Fitting an antibody Fv to a clostridial glutaredoxin-related protein

The site on this glutaredoxin-related protein from Clostridia mixes acidic side chains, exposed loop backbone and small hydrophobic patches. A binder has to cover the nonpolar surface while replacing the hydrogen bonds that the polar groups otherwise make with water.

Target sequence: MIKIYGMPTCPYCDYVHEQIKGREDEFEYINIGENIRNMGAFTRLRDTNPAFDHCKEIGDVGIPAFVFEDGRVSIDPADAGLIEYGTPGACSIDDHKNGRKGC

Starting Fv: VH: EVQLVQSGAEVKKPGESLKISCKGSGYTFTKYAIGWVRQMPGKGLEWMGIIQLRMSFARYSPSFQGQVTISADKSISTAYLQWSSLKASDTAMYYCARNTERTRGGYIIQYWGQGTLVTVSS VL: QSVLTQPPSVSGAPGQRVTISCTGSSSNIGIGFAVHWYQQLPGTAPKLLIYGNNNRPSGVPDRFSGSKSGTSASLAITGLQSEDEADYYCQSLDFRADGIVFGGGTKLTVL

Co-folded model of the target and the binder:
């Protein structure tokens, strides 16, 4: 099961969250805004993992973040088989589910 | 060149509806969220909310939840801020705003619209 | 009542150094969220001045600098010039406010 750290104020997190609906056997979504324990888990991850080095340099948060079963960490949805928000020409989640043209 | 061009100033009476616009150009419109910022006369900047354009999800600051509607028309690269019933206290400058690139949950507002002045008086 | 507290005003003479504080809490700056700064010249839209605590966008003079420590941030302006007379806002994320928050703003007067 891949853990996904995200927050409702993040549109990139919303886009990922919608893609995993109905796939709870593959993904666990952890809302870092829900409580201090979830935020604490995320900040410990961010402070100790080089995947976040650029985010910290430019003052970004680093979400959505993906933690794989083997302990690998990524901030790229493609590494989890998901579509990144803002990809040029990317289809919506509904377009994929409905088999719409060009998806 | 990234540009956010807002609709012109509005003079309205209390109780009237209003929809103001923000047209984005010079970039792929659905790639970035659009936020709205209020500035009351002589006051500071207030975050109102944001719309994610891929799924058209709007999120509102608690102070503005239920007070306004944020929407978009992707076919014309335009975001909207809308009131169903204006109050005198809605008199303010309204800015649309877009994040810089490479955002991963951060909101670094590099691009601002020119502002739309809304005046609500009897 | 801003989540981020700024002094209402600061002033300085030309050539001097001024600082503008931005005081937050453990739910924003203190949890590790970056601070960004905006300059609003009279009658204009805000402009990004500093991002990610201490980075300057292209076109912003190096006499503007930012820093962050603990739950607070600071904007420093050296070699103060008359065109620096503006309103300055800090901005961060706050997980308890569920999003983007601005400071109350600081009016800088050049004497």
């Amino acid at each position: 099961m891949i853990k996904i750290y995200g927050m409702p104020t993040c549109p990139y997190c919303d886009y990922v969250h919608e893609q995993i609906k109905g796939r709870e056997d593959e993904f666990e979504y952890i809302n870092i805004g829900e409580n201090i324990r979830n935020m604490g888990a995320f900040t410990r991850l961010r402070d100790t993992n080089p995947a976040f080095d650029h985010c910290k340099e430019i003052g970004d948060v680093g979400i959505p973040a993906f933690v794989f079963e083997d302990g690998r960490v990524s901030i790229d949805p493609a590494d989890a088989g998901l579509i990144e928000y803002g990809t040029p020409g990317a289809c919506s989640i509904d377009d994929h589910k409905n088999g719409r043209k060009g998806c | 060149e990234v540009q956010l061009v807002q609709s012109g100033a509005e003079v309205k009476k209390p109780g009237e509806s209003l929809k103001i616009s923000c047209k984005g150009s010079g970039y792929t419109f659905t790639k970035y969220a659009i936020g709205w910022v209020r500035q009351m006369p002589g006051k500071g900047l207030e975050w109102m909310g944001i719309i994610q354009l891929r799924m058209s999800f709007a999120r509102y600051s608690p102070s503005f939840q239920g007070q306004v509607t944020i929407s978009a028309d992707k076919s014309i690269s335009t975001a909207y801020l809308q009131w169903s019933s204006l109050k005198a206290s809605d008199t303010a400058m309204y800015y649309c705003a877009r994040n810089t690139e490479r955002t991963r949950g951060g909101y670094i507002i590099q691009y601002w619209g020119q502002g739309t002045l809304v005046t609500v008086s009897s | 009542q801003s989540v981020l507290t700024q002094p209402p005003s600061v002033s300085g003479a030309p050539g001097q150094r001024v600082t503008i504080s931005c005081t937050g809490s453990s739910s924003n700056i203190g949890i590790g969220f970056a601070v960004h700064w905006y300059q609003q010249l009279p009658g204009t839209a805000p402009k990004l001045l500093i991002y990610g605590n201490n980075n300057r966008p292209s076109g912003v003079p190096d006499r503007f600098s930012g820093s962050k420590s603990g739950t607070s941030a600071s904007l420093a302006i050296t070699g103060l010039q008359s065109e620096d007379e503006a309103d300055y806002y800090c901005q961060s994320l706050d997980f308890r406010a569920d999003g983007i928050v601005f400071g109350g703003g600081t009016k800088l007067t050049v004497l």

Every structure and binding outcome here comes from computation, not experiment. H: and L: mark the binder's heavy and light chains, unprefixed residues are the target's, and numbering is sequential along each chain. The starting Fv is the first lead.

1. H:R104N is paired with L:F95M. In CDR-H3, H:Arg104 forms a salt bridge with Glu84, lies against Cys55 and Gly62, and makes backbone-mediated hydrogen bonds with Asp60, Gly62, Ile63 and Ile75. In CDR-L3, L:Phe95 rests on Ile36 and Met39. The variant is predicted to bind far less avidly than the current lead. It cannot be placed reliably. Losing the long cationic side chain is a plausible cause, but neither substitution is isolated.

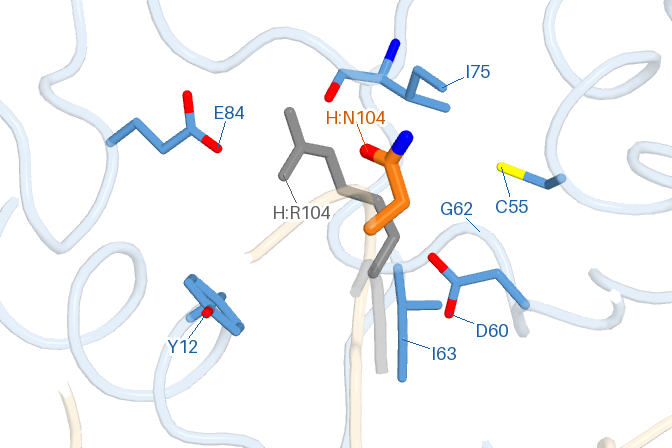
H:R104N near Asp60, Ile75 and Glu84, with the old side chain gray, the new one orange and target residues blue. Dashes in these pictures mark polar contacts in a single prediction; the discussion ignores those that don't recur across predictions.

2. H:R104K alters the same Glu84 partner, while H:G105R replaces a glycine that grazes Cys10, Asp60, Val61 and Ile63. The pair leaves the modelled hold on the target far looser. No dependable binding mode emerges. Since lysine keeps the charge, suspicion falls more on the bulky new arginine.

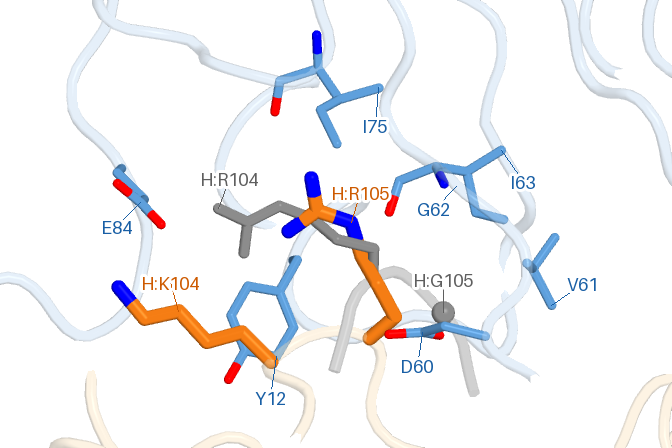
H:R104K and H:G105R laid onto the earlier design's pose, near Asp60, Val61 and Glu84.

3. H:R104L removes the charge facing Glu84, and H:I108W enlarges a CDR-H3 residue that brushes Ile58. Seemingly, affinity is lower, going by the prediction. The arrangement of the complex is uncertain. Leucine cannot form the salt bridge, though tryptophan's bulk could also contribute.

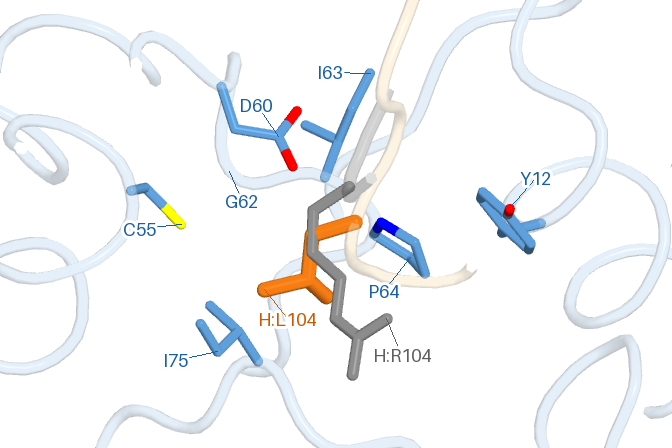
H:R104L among Cys55, Asp60, Ile63 and Ile75.

4. H:G105A adds a methyl group where glycine lightly meets Cys10, Asp60, Val61 and Ile63. According to the structural model, it decreases binding. There are no reliable contacts to explain this. With its present neighbors, the position may need glycine's backbone freedom.

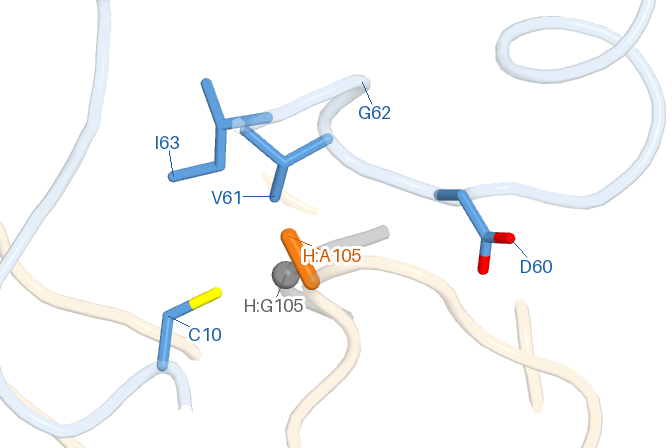
H:G105A beside Cys10, Asp60 and Val61.

5. H:M55I changes a CDR-H2 residue lying against Tyr15, Glu18 and Ile93. The variant is expected to bind about as well as the current lead, which stays in place. Isoleucine contacts Asp14 and Ile93, H:Gln52 gains a hydrogen bond to Asp14, and H:Arg104 loses its bond to the Ile75 backbone. These changes may roughly cancel.

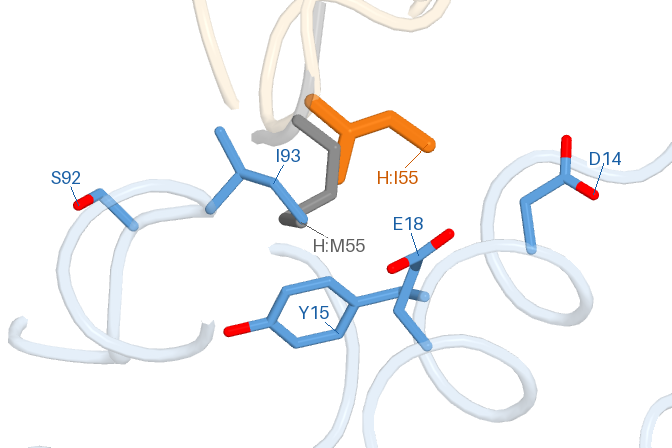
H:M55I with Asp14, Tyr15, Glu18 and Ile93.

6. H:R104F puts an aromatic ring in place of the arginine that reaches Ile75 and Glu84. It leaves the computed grip looser. The geometry is unresolved, but this lone substitution suggests that bulk cannot stand in for a flexible, positively charged side chain near acidic residues.

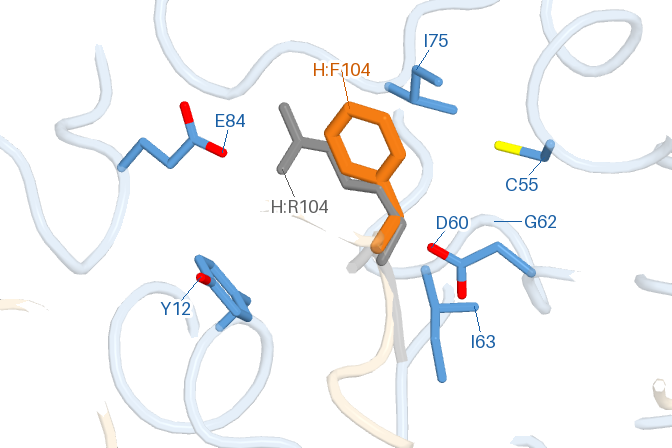
H:R104F near Cys55, Asp60, Ile75 and Glu84.

7. H:G105R now comes alone, at the glycine skirting Asp60 and Val61. Predicted affinity is far lower than the current lead's. The Fv finds no settled placement, perhaps because arginine is too large for a loop running so close to the target. This substitution could by itself account for variant 2.

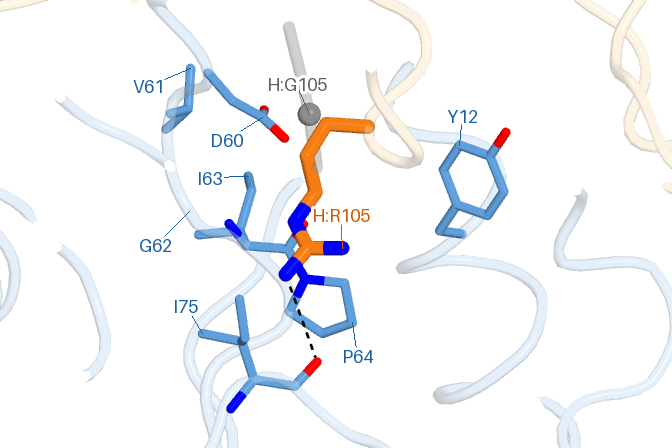
H:G105R near Tyr12, Asp60, Val61 and Ile63.

8. H:G106H replaces a CDR-H3 glycine whose backbone hydrogen-bonds to Asp60, and L:L93A trims a CDR-L3 leucine in faint contact with Val61. In the model, the pair greatly decreases binding. The new contacts are uncertain. Histidine may crowd the loop near Asp60, but the shortened leucine could matter too.

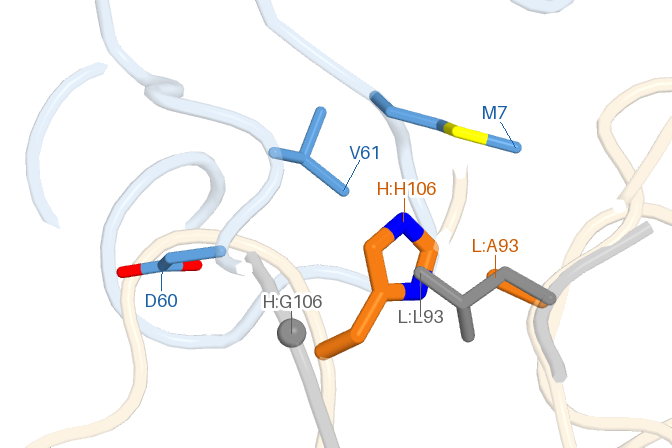
H:G106H and L:L93A with Met7, Asp60 and Val61.

9. H:Y32N in CDR-H1 and L:H36L in CDR-L1 replace rings that only skim Tyr85 and Gly59, respectively. The variant is predicted to bind less avidly. It yields no trustworthy structure, and such marginal contacts do not explain the loss. Either ring might help support the binder's own loops.

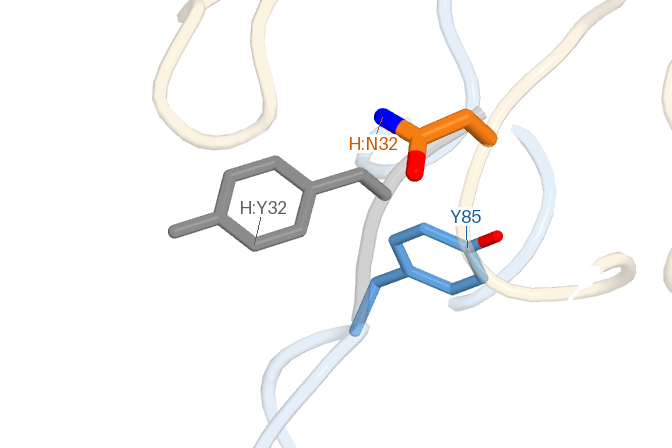
H:Y32N beside Tyr85.

10. H:R102V replaces a CDR-H3 arginine at the fringe of Ile58 and Asp60, and H:R104K changes the one paired with Glu84. Together they leave the modelled hold tighter, and the variant becomes the current lead. Valine settles against Ile58. Lysine keeps the salt bridge and the contacts with Cys55, Asp60, Gly62 and Ile63, though not the Ile75 bond, while H:Asn99 gains a hydrogen bond to Tyr12. Added hydrophobic contact with the ion pair preserved is a likely explanation, although the credit cannot be divided.

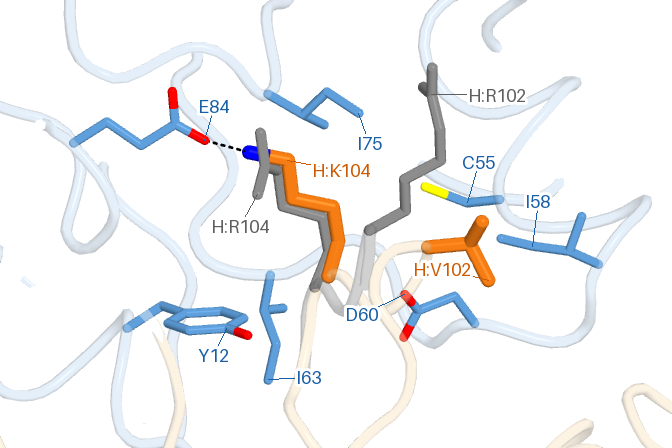
H:R102V and H:R104K with Ile58, Asp60 and Glu84.

11. H:T100S and H:T103S each remove a methyl group from CDR-H3. H:Thr100 has no persistent target contact, and H:Thr103 just reaches Tyr12 and Asp60. Computed affinity is higher, and both substitutions are carried forward. H:Ser103 hydrogen-bonds to Asp60, although H:Asn99 loses its Tyr12 bond and H:Lys104 gives up its Cys55 contact and its backbone bond with Gly62. Unbranched serines may let the loop sit more comfortably against Asp60.

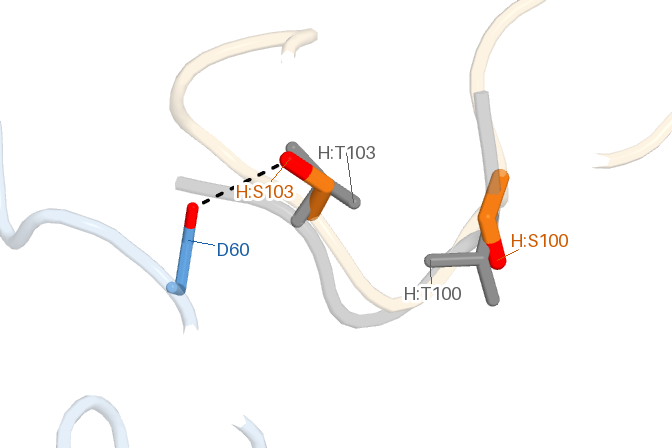
H:T100S and H:T103S with Asp60.

12. H:G105A returns in the current lead, where the glycine backbone hydrogen-bonds to Asp60. According to the structural model, it greatly increases binding, and the variant takes over as lead. Alanine keeps that bond and nestles against Val61. The bond from H:Asn99 to Tyr12 reappears, while the H:Thr30 backbone loses its bond to Tyr85. The same substitution is unfavorable in variant 4, so the intervening CDR-H3 changes probably position the loop where a methyl group can meet Val61.

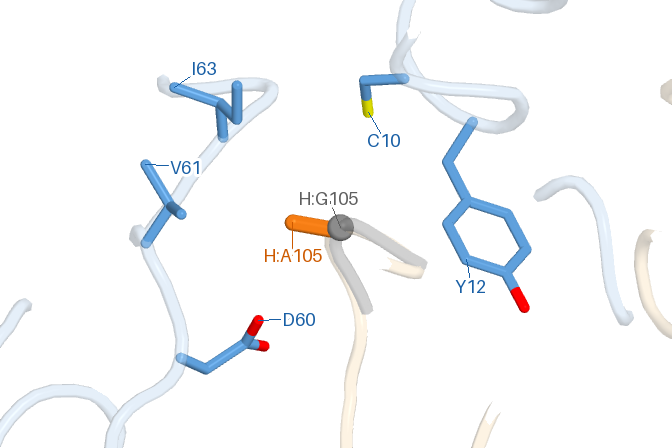
H:G105A among Cys10, Tyr12, Asp60 and Val61.

13. L:I31N places an amide in CDR-L1 where isoleucine leans on Met39. The variant is expected to bind less avidly than the current lead. Asparagine still meets Met39, but L:Phe95 loses contact with Gly33. A polar amide is probably a poorer partner for methionine's nonpolar side chain.

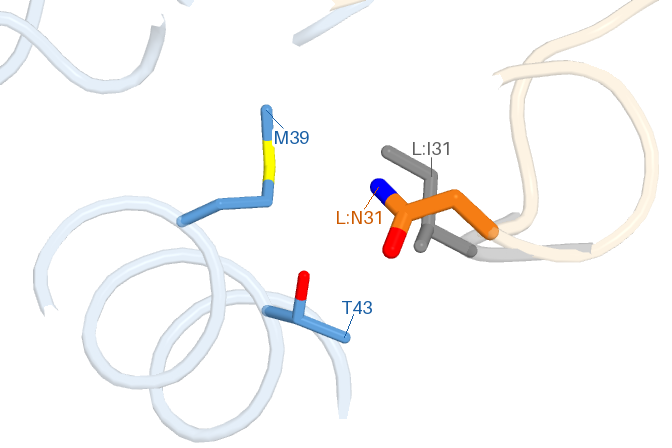
L:I31N beside Met39 and Thr43.

14. H:G106E replaces a glycine now in glancing contact with Tyr12 and Asp60, and L:F95Y adds a hydroxyl to the ring covering Gly33 and Met39. The pair leaves the predicted hold far looser. No well-defined complex results. Glutamate may crowd the loop or repel Asp60, and the hydroxyl may be costly to bury, but these effects cannot be separated.

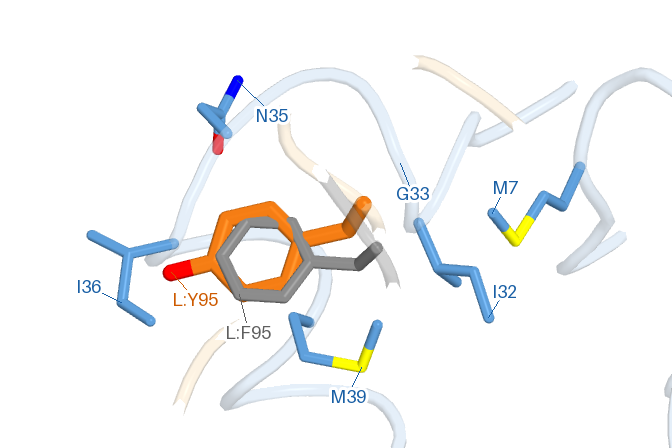
L:F95Y near Gly33, Ile36 and Met39.

15. H:Q52F changes a CDR-H2 glutamine that sits against Pro11 and Tyr85. Modelled affinity is far lower. The binder shifts, with phenylalanine contacting Pro11, Tyr12 and Tyr15. H:Met55 picks up Gln19 and Ile83, and H:Phe57 picks up Asp14. However, H:Ala33 leaves Pro11, and the backbones of H:Tyr32 and H:Leu53 lose their hydrogen bonds to Tyr85. The new packing apparently cannot repay the loss of that anchoring.

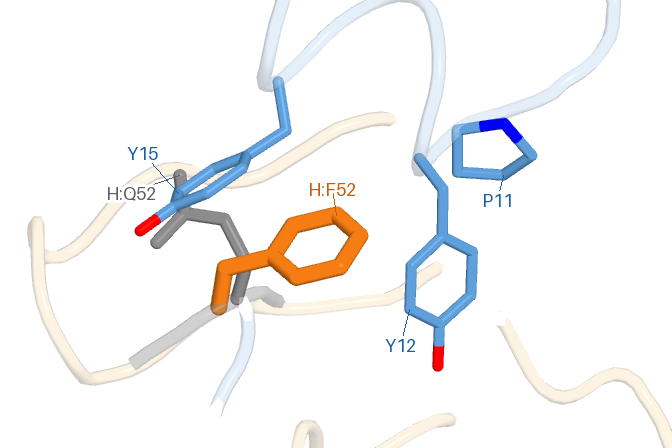
H:Q52F with Pro11, Tyr12 and Tyr15, the old binder laid onto the new pose.

16. H:S103T restores threonine where serine hydrogen-bonds to Asp60. In the model it decreases binding, so serine stays. Threonine makes the same bond, leaving the difference unexplained by contacts. Its branched side chain may constrain the loop unfavorably, which would also fit variant 11.

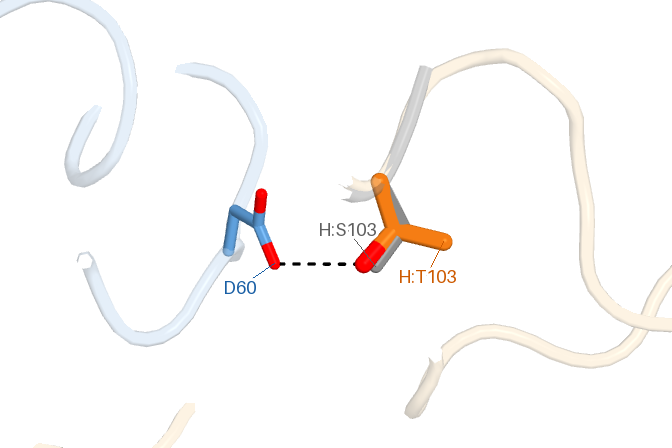
H:S103T beside Asp60.

The best design is variant 12, which is predicted to bind far better than the starting Fv and has a confidently modelled interface. It carries H:T100S, H:R102V, H:T103S, H:R104K and H:G105A, all in CDR-H3.

Final Fv: VH: EVQLVQSGAEVKKPGESLKISCKGSGYTFTKYAIGWVRQMPGKGLEWMGIIQLRMSFARYSPSFQGQVTISADKSISTAYLQWSSLKASDTAMYYCARNSEVSKAGYIIQYWGQGTLVTVSS VL: QSVLTQPPSVSGAPGQRVTISCTGSSSNIGIGFAVHWYQQLPGTAPKLLIYGNNNRPSGVPDRFSGSKSGTSASLAITGLQSEDEADYYCQSLDFRADGIVFGGGTKLTVL

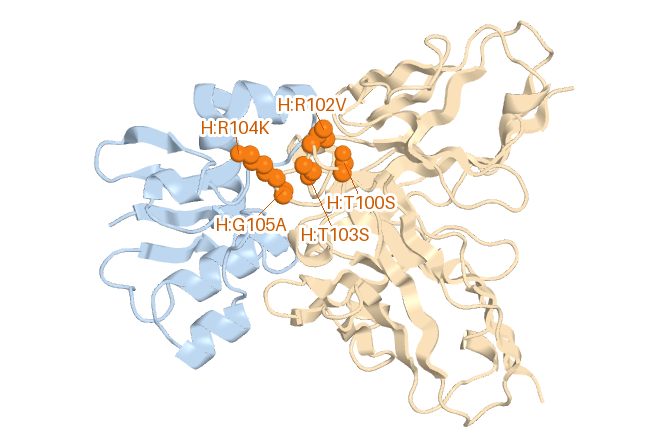
The final complex, with the target pale blue, the binder pale orange and side chains that differ from the start as orange spheres.

The predictions favor a CDR-H3 that fits closely along Ile58 to Val61. H:Val102 offers a nonpolar surface to Ile58, while unbranched H:Ser103 and the backbones of H:Lys104 and H:Ala105 hydrogen-bond to Asp60. Alanine at H:105 suits Val61, but is favored only in the remodelled loop. Every lead keeps glycine at H:106 and a long cationic residue at H:104, although the Glu84 salt bridge is not among the final design's contacts.

Around that loop, the models favor glutamine at H:52 against Pro11 and Tyr85, with the nearby backbone bonds to Tyr85 intact, and hydrophobic L:Ile31, L:Phe33 and L:Phe95 around Met39. H:Arg54 bonds to the backbone of Tyr85, Thr87 and Ala90, H:Arg59 pairs with Asp14, and H:Tyr107 covers Thr9, Cys10 and Val61, though no variant tests these binder residues. H:55 accepts methionine or isoleucine.

The predictions disfavor arginine at H:105, phenylalanine at H:52 or H:104, threonine at H:103 and asparagine at L:31. Other neutral residues at H:104, larger ones at H:106 and replacements for L:Phe95 also look unpromising, though that evidence comes only from paired substitutions.